# Reading a nanobody interface on a cyanobacterial monooxygenase

A phenylalanine stands out from a β-strand of the target, an antibiotic biosynthesis monooxygenase from Cyanobacteriota. Around it lies a site of strands, helices and a proline-containing loop, and facing that site is a 124-residue nanobody (VHH).

Target sequence: MTEFMDFLRHKYAYVAIGEFKPGKFEEAKQLYAKAVSTYTQGFKGAYLLQQPNTDKGIAVIFWDDIDAMESNHSEAYAAILNEISHLFAKPPMTGFYDVCTEFPAPESVGVE

Starting nanobody: AVQLQASGGGFVQPGGSLRLSCAASGFDLSRIGMGWFRQAPGKEREFVSYIIIQVGFTYYEDSVKGRFTISRDNSKNTVYLQMNSLRAEDTATYYCAAGDNSGPTSDFGPGAYWGQGTQVTVSS

In silico complex, binder last:
Amino acid sequence: MTEFMDFLRHKYAYVAIGEFKPGKFEEAKQLYAKAVSTYTQGFKGAYLLQQPNTDKGIAVIFWDDIDAMESNHSEAYAAILNEISHLFAKPPMTGFYDVCTEFPAPESVGVE
Amino acid sequence: AVQLQASGGGFVQPGGSLRLSCAASGFDLSRIGMGWFRQAPGKEREFVSYIIIQVGFTYYEDSVKGRFTISRDNSKNTVYLQMNSLRAEDTATYYCAAGDNSGPTSDFGPGAYWGQGTQVTVSS
């Protein structure tokens, strides 16, 4: 039970759901990768999902806590976010979530 | 209790500038997305701009992009909207809103908090 409590207490997610201007998903993906590359302390992984054959996507960024997220701001990061904002066809829907439960896949050592 | 106080409206000539302020109390700004909306008489309330404070992400409705700038001052729990190159079409009551999870353009989701509006009038 301690494992579940520690796991739950250490994960926080920022989620953005949006649609990019026609043909802009690849550019957004490259800028997203650049923004994520600036993260250091407290960053716990990120995903960018695309609805196939569209410019619609979901970004999920995991953090230890909200302070870690804010502490990763930089001038380079801010410039990248500004570029990404211009690629959206409409304002993205965003939110902050607690990670309530996680079911990681087994490590390859033990199962496959 | 969460309270939002919008201020800084007024009368201005076309091409002029105004700076709106939204002072927040009763919550932690590091967990709040904040946005500006406006409503002209006889029209629906429309999105203007928002900031996701924790991420530093800003977004602007197309008609105000390049003219308006949203910013924040954590030491005073205040978000600003700097409005430059004002046009007659910008005349409206301006509202600020805050939520515990930032939402889309017209809705910060359940639990969003709204301030009282401040009037902006752009006229010769």

Numbering runs sequentially along each chain and follows no antibody scheme. Every structure and effect here is computed by a prediction model, and none has been confirmed by experiment.

At the start, the binder's CDR2 residues I52, Q54 and V55 gather around that phenylalanine, target F96, while binder F57 and Y59 lie along the target's stretch from S85 to P92. Every replacement is made in the binder, on the running best, which is initially the starting nanobody.

## The strand around target F96 and its neighbours

Is the S102→Q design a weaker or stronger partner for the target? Neither, the prediction suggests. In CDR3, S102 only grazes target T94 and G95, whereas glutamine makes a backbone-to-backbone hydrogen bond with T94. That bond does not use the longer side chain, which may be why little changes. S102 stays.

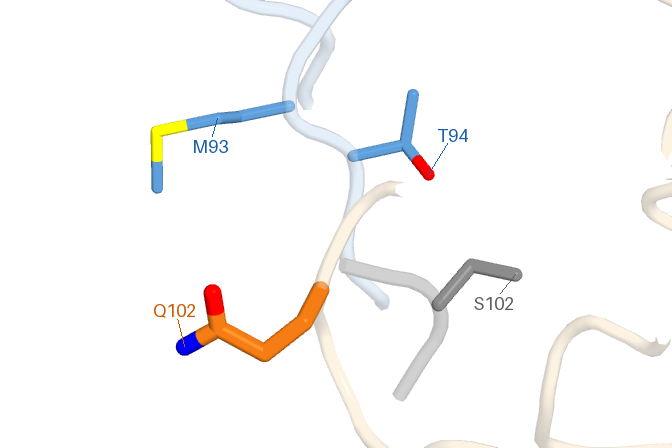
S102→Q beside target M93 and T94, with the old side chain gray, the new one orange and the target's residues blue. Each close-up shows one of several predicted models, with close polar atoms joined by dashes; the text counts only contacts that most of the models share.

Does V55→W compromise binding relative to the running best? Yes, predicted binding suffers greatly. V55 in CDR2 nestles against target Y14, M69 and F96, with backbone hydrogen bonds to target H73 and Y77. With tryptophan, the binder cannot be placed reliably. The large indole probably overfills a space that suits valine, and V55 is kept.

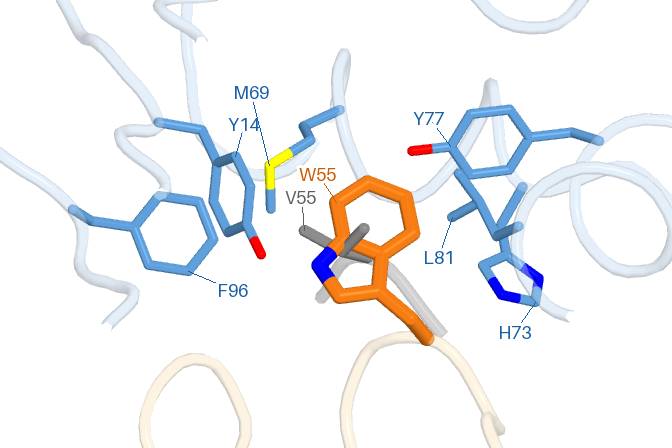
V55→W among target Y14, M69, H73, Y77, L81 and F96.

What is the net effect of G33→R on binding? A predicted gain. G33 in CDR1 has no lasting contact with the target, but arginine reaches target T94 and hydrogen-bonds to it. Binder R31 now rests on target F96, binder P104 meets target Y97, and binder T58 gains a backbone hydrogen bond to target S85. These additions seem to outweigh losing binder F47's contact with target P91 and a hydrogen bond from binder N101 to the target's F96 backbone. This design becomes the running best.

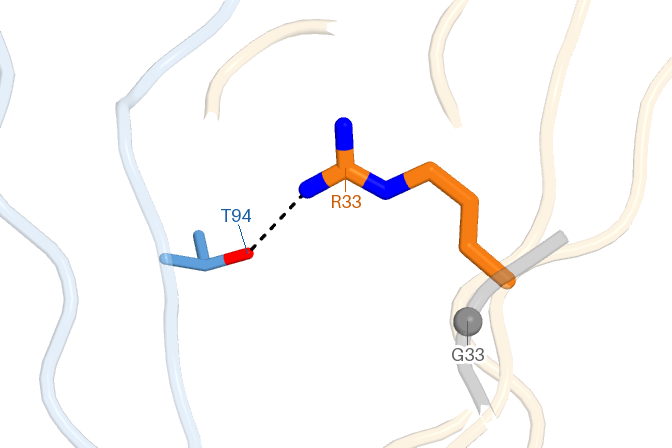
G33→R beside target T94.

Is binding diminished in the R33→S design? Yes, it is predicted to fall. Serine still hydrogen-bonds to target T94, so that bond alone is unlikely to explain arginine's advantage. Binder R31 loses its contact with target F96 and its salt bridge to target D98, and binder Q54 loses a hydrogen bond to target E70. New contacts from binder F47 and Y59 to the target's loop apparently do not compensate, and R33 stays.

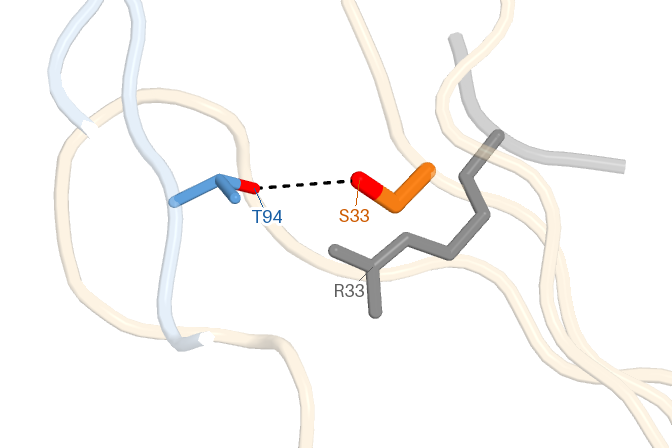
R33→S beside target T94.

Is R31→Q neutral as far as binding goes? No, it is modelled as detrimental. R31 in CDR1 lies against target Y12 and F96 and pairs its positive charge with target D98. The shorter, uncharged glutamine keeps only the F96 contact. Binder R33, N101 and P104 also lose contacts along the strand, suggesting that R31 helps seat both CDR1 and CDR3. It is retained.

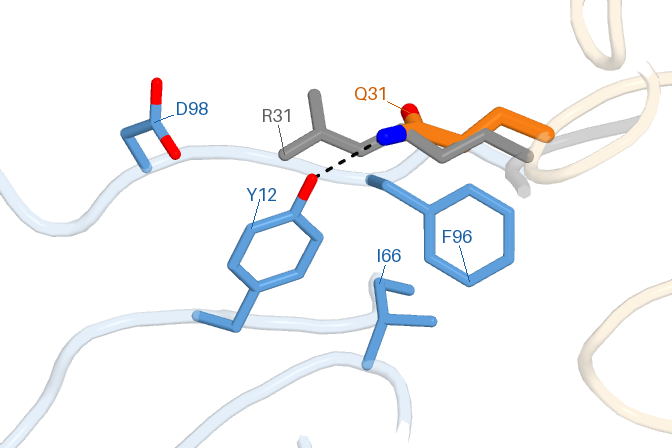
R31→Q with target Y12, I66, F96 and D98.

## CDR2 and the adjoining binder loops

In which direction does Y50→K shift affinity? Steeply downward, according to the prediction. In the running best, Y50 of CDR2 merely brushes target P91 and P92, yet the lysine design has no dependable binding arrangement. Such light contacts do not explain so large a loss. The ring may support the binder's own loops in a way that a flexible, charged chain cannot. Y50 stays.

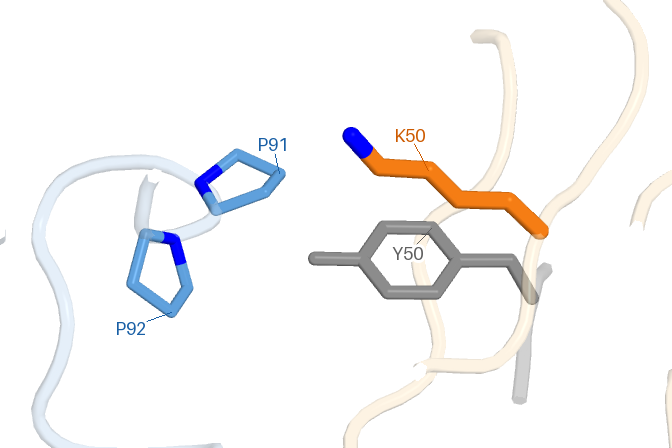
Y50→K near target P91 and P92.

Is the F57→R design a weaker or stronger partner? Weaker, as modelled. F57 in CDR2 sits against target S85, F88 and P92, a largely nonpolar patch. With arginine the binder docks differently, and R57 instead touches target I66 and forms a salt bridge with target D67. A new ion pair is apparently poor compensation for leaving the original arrangement, so F57 is kept.

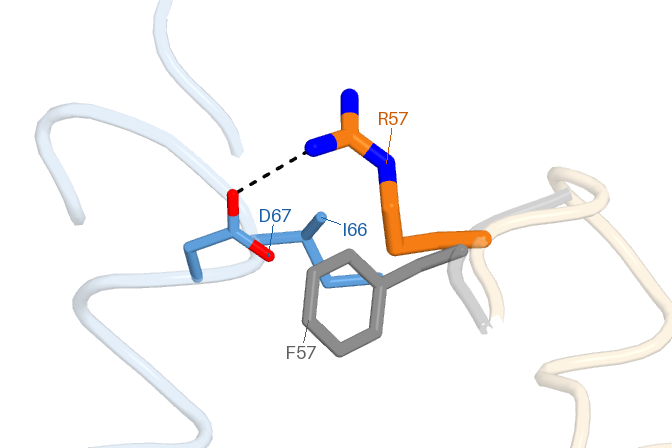
F57→R with target I66 and D67, the old binder laid onto the new pose.

Does R33→L compromise binding relative to the running best? Yes, it is expected to. Leucine's side chain cannot make arginine's hydrogen bond to target T94, and it finds no other stable contact. Backbone hydrogen bonds from binder T58 and N101 disappear, as does binder P104's contact with target Y97. Taken with glycine and serine, this suggests that position 33 benefits from length and polarity together. R33 remains.

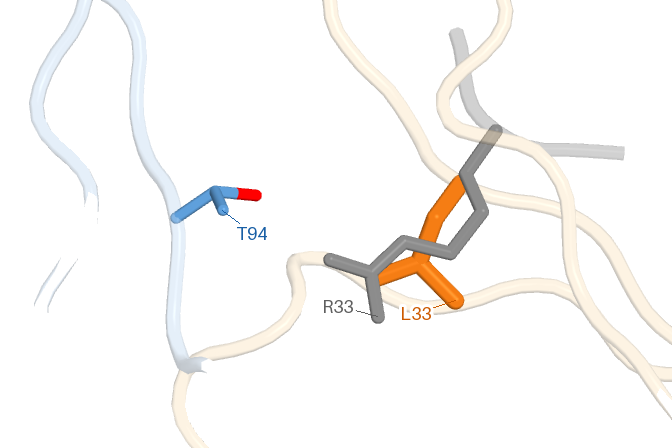
R33→L beside target T94.

What is the net effect on binding when the running best takes T58→E? A computed loss. T58 in CDR2 makes a backbone hydrogen bond to target S85, which glutamate only skims. A side chain can influence where its backbone lies, and the β-branched threonine may hold this stretch in a suitable shape. T58 stays.

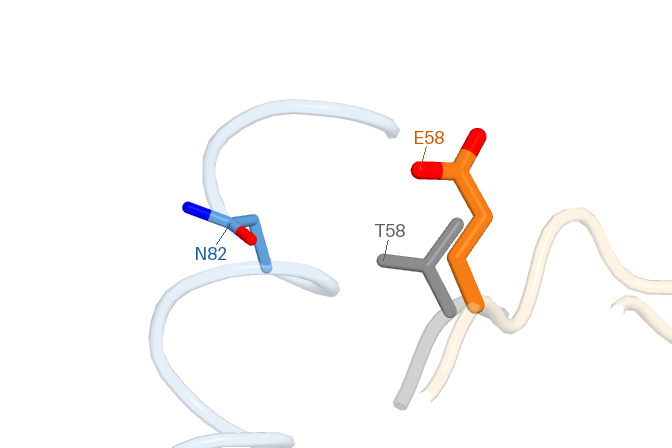
T58→E near target N82.

Is binding diminished in the Y50→M/P104→Y/S106→I design? Yes, the prediction has it diminished. Methionine gives up Y50's faint contact with the target's prolines. In CDR3, tyrosine extends position 104 from target Y97 to M93 and T94 as well, and hydrogen-bonds to Y97. Isoleucine moves position 106 from target M93 to P91.

Elsewhere, binder R72 gains a hydrogen bond to target H73, but binder R31 lets go of target F96 and D98, and binder Q54 loses its bond to target E70. Those losses may outweigh the gains, though no single replacement can be blamed. None is carried forward.

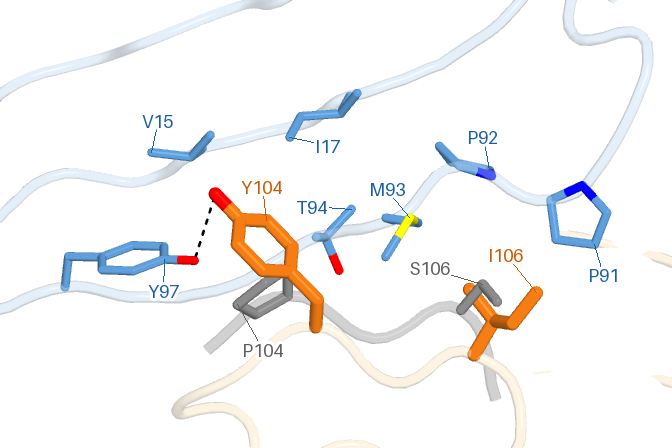
P104→Y/S106→I with target V15, I17, P91, P92, M93, T94 and Y97.

Is F57→L a neutral change for binding? No, it is predicted to be very damaging. Phenylalanine covers target S85, F88 and P92, whereas leucine leaves the complex without a trustworthy model. Leucine is also hydrophobic, so the patch seems to call for the breadth and flatness of a ring. The running best is unchanged.

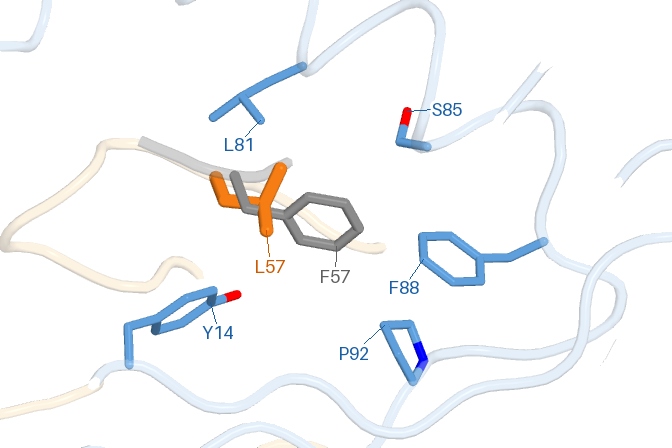
F57→L among target Y14, L81, S85, F88 and P92.

Which way does F57→V move affinity? Predicted affinity drops sharply. No convincing placement emerges, so there are no new contacts to compare. Valine is shorter still than leucine and probably cannot span the surface from target S85 to P92. F57 again stays.

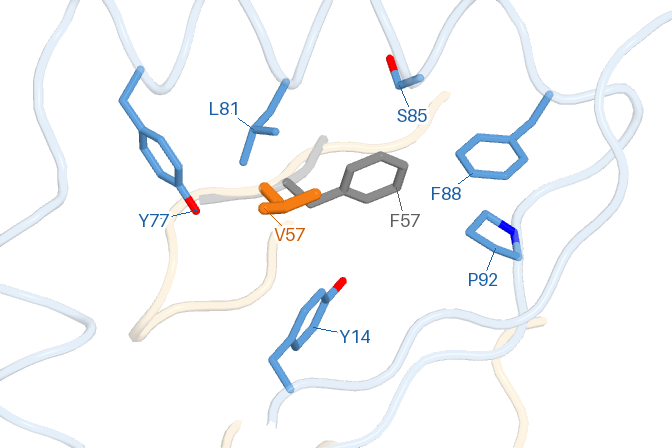
F57→V among target Y14, Y77, L81, S85, F88 and P92.

Is the G56→Q/T58→H/S106→M design a weaker or stronger partner? Far weaker, by prediction. Beforehand, G56 lightly touches target H73 and L81, T58 has its backbone bond to target S85, and S106 leans on target M93. Afterwards the binder's position is uncertain. Glycine may permit a tight CDR2 turn that glutamine disrupts, but the effects of these replacements cannot be separated. All are set aside.

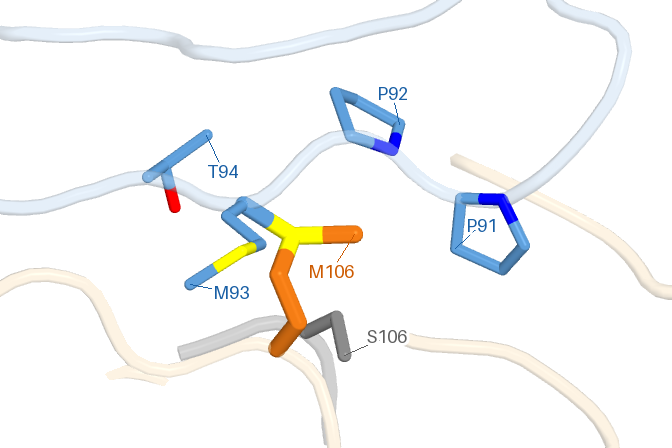
S106→M with target P91, P92, M93 and T94.

## CDR3 on the strands, CDR2 on the helices and loop

Does P104→L compromise binding relative to the running best? No, it is a predicted improvement. Proline in this CDR3 position contacts only target Y97. Leucine keeps that contact, spreads across target V15, I17, M93 and T94, and adds a backbone hydrogen bond to Y97. It probably fills a hydrophobic patch beyond proline's reach, and it also supplies the backbone NH that proline lacks. In the framework, binder R72 gains a hydrogen bond to target H73, while binder K65 leaves target H86. L104 joins R33 in the running best.

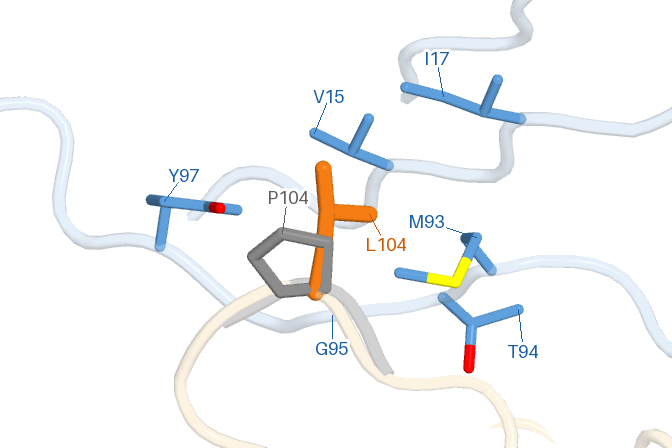
P104→L with target V15, I17, M93, T94, G95 and Y97.

What is the net effect of F57→D on binding? A large predicted loss. Aspartate abandons target S85, F88 and P92 for Y77 and L81, hydrogen-bonding to Y77. Binder Q54 and T58 lose backbone hydrogen bonds and binder Y59 parts from target K90, although binder F47, Y50 and K65 gain contacts. A small, charged group seems unable to stand in for the aromatic ring, and F57 is retained.

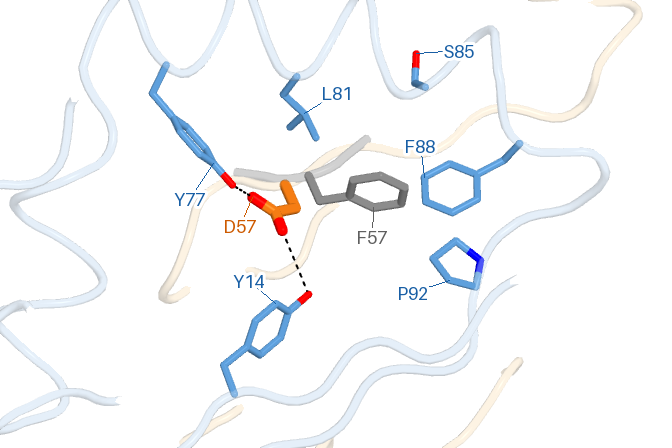
F57→D among target Y14, Y77, L81, S85, F88 and P92.

Is binding diminished in the Y59→W/G99→R/S106→A design? No, modelled binding is enhanced. In CDR2, Y59 lies on target K90, P91 and P92, and tryptophan exchanges the P92 contact for one with target F88. In CDR3, position 99 has no persistent target contact as either glycine or arginine, and alanine touches target M93 just as serine does.

Binder F57 now also reaches target L81. Binder T58 loses its backbone bond to target S85, and binder K65 no longer sits near the like charge of target K21. The broader ring at 59 is a plausible contributor, but it is not tested alone. All three replacements enter the running best.

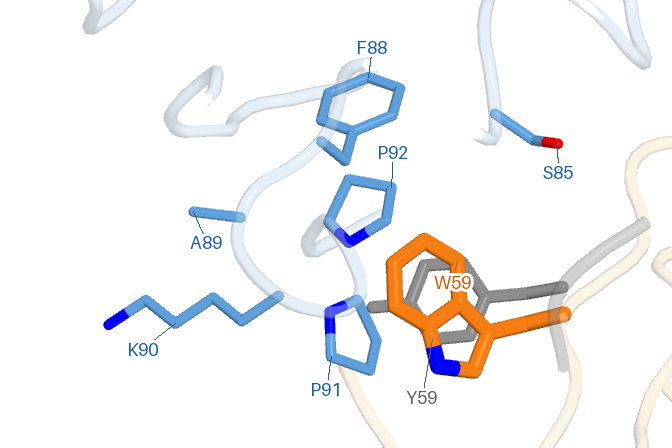
Y59→W with target S85, F88, A89, K90, P91 and P92.

Is V55→I neutral as far as binding goes? Yes, it is computed to be about neutral. Isoleucine preserves the contacts with target Y14, M69 and F96 and the backbone bond to target Y77, though not the one to H73. The space appears to tolerate an extra carbon on a β-branched side chain, even though tryptophan fares badly. V55 stays.

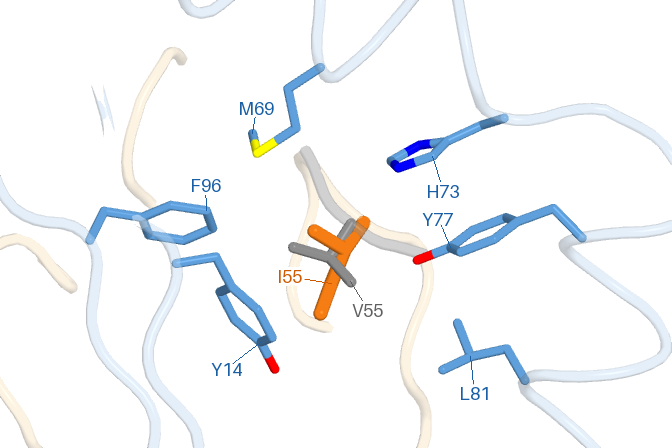
V55→I among target Y14, M69, H73, Y77, L81 and F96.

In which direction does A106→S shift affinity? Neither, as predicted affinity is essentially unchanged. Both small side chains rest against target M93. Because this replacement restores the earlier serine, it suggests that the gain from Y59→W/G99→R/S106→A comes from W59, R99 or both. A106 is kept.

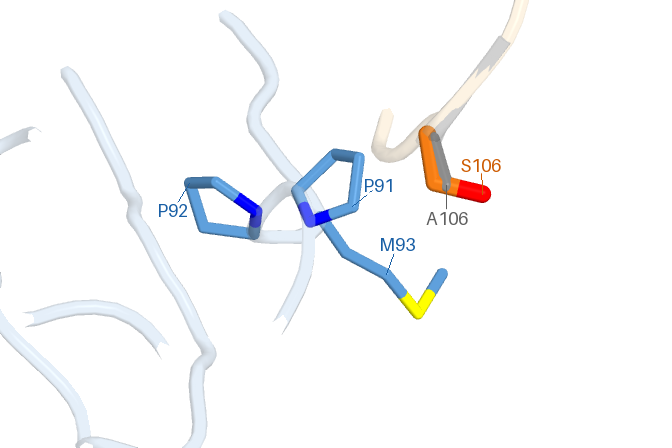
A106→S beside target P91, P92 and M93.

Is the G103→A design a weaker or stronger partner? It is expected to be weaker. G103 in CDR3 hydrogen-bonds backbone to backbone with target F96, whereas alanine makes only glancing contact with target T94 and G95. Binder N101 gains a bond to T94, but binder L104 loses its hold on target V15 and Y97. The added methyl group probably keeps the loop from lying close along the strand. G103 stays.

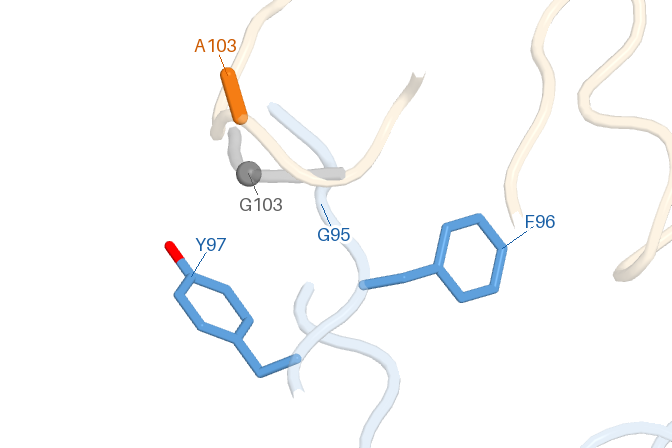
G103→A beside target G95, F96 and Y97.

## The interface as a whole

The best design overall carries G33→R/Y59→W/G99→R/P104→L/S106→A. Its predicted binding is far better than that of the start, and its interface is modelled with moderate confidence.

Final sequence: AVQLQASGGGFVQPGGSLRLSCAASGFDLSRIRMGWFRQAPGKEREFVSYIIIQVGFTWYEDSVKGRFTISRDNSKNTVYLQMNSLRAEDTATYYCAARDNSGLTADFGPGAYWGQGTQVTVSS

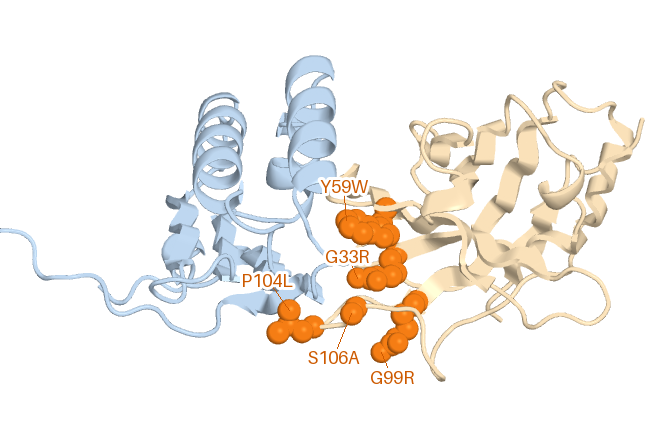
The whole final complex, with the target pale blue, the binder pale orange and the side chains that differ from the start as orange spheres.

In CDR1, the predictions favor arginine at both 31 and 33, the first reaching across target F96 to D98 and the second bonding to target T94. In CDR2, they favor valine or isoleucine at 55 against target Y14, M69 and F96, and phenylalanine at 57 against target F88 and P92. Y50 and T58 are best kept, while W59 is supported only in company with R99. In CDR3, they favor glycine at 103 for backbone pairing with the target's strand and leucine at 104 for the patch around target V15, I17 and Y97. Either alanine or serine serves at 106.

The predictions argue most strongly against tryptophan at binder position 55, lysine at 50, and an aliphatic or acidic side chain at 57. They also disfavor shortening either CDR1 arginine, placing arginine at 57, or adding even a methyl group at 103.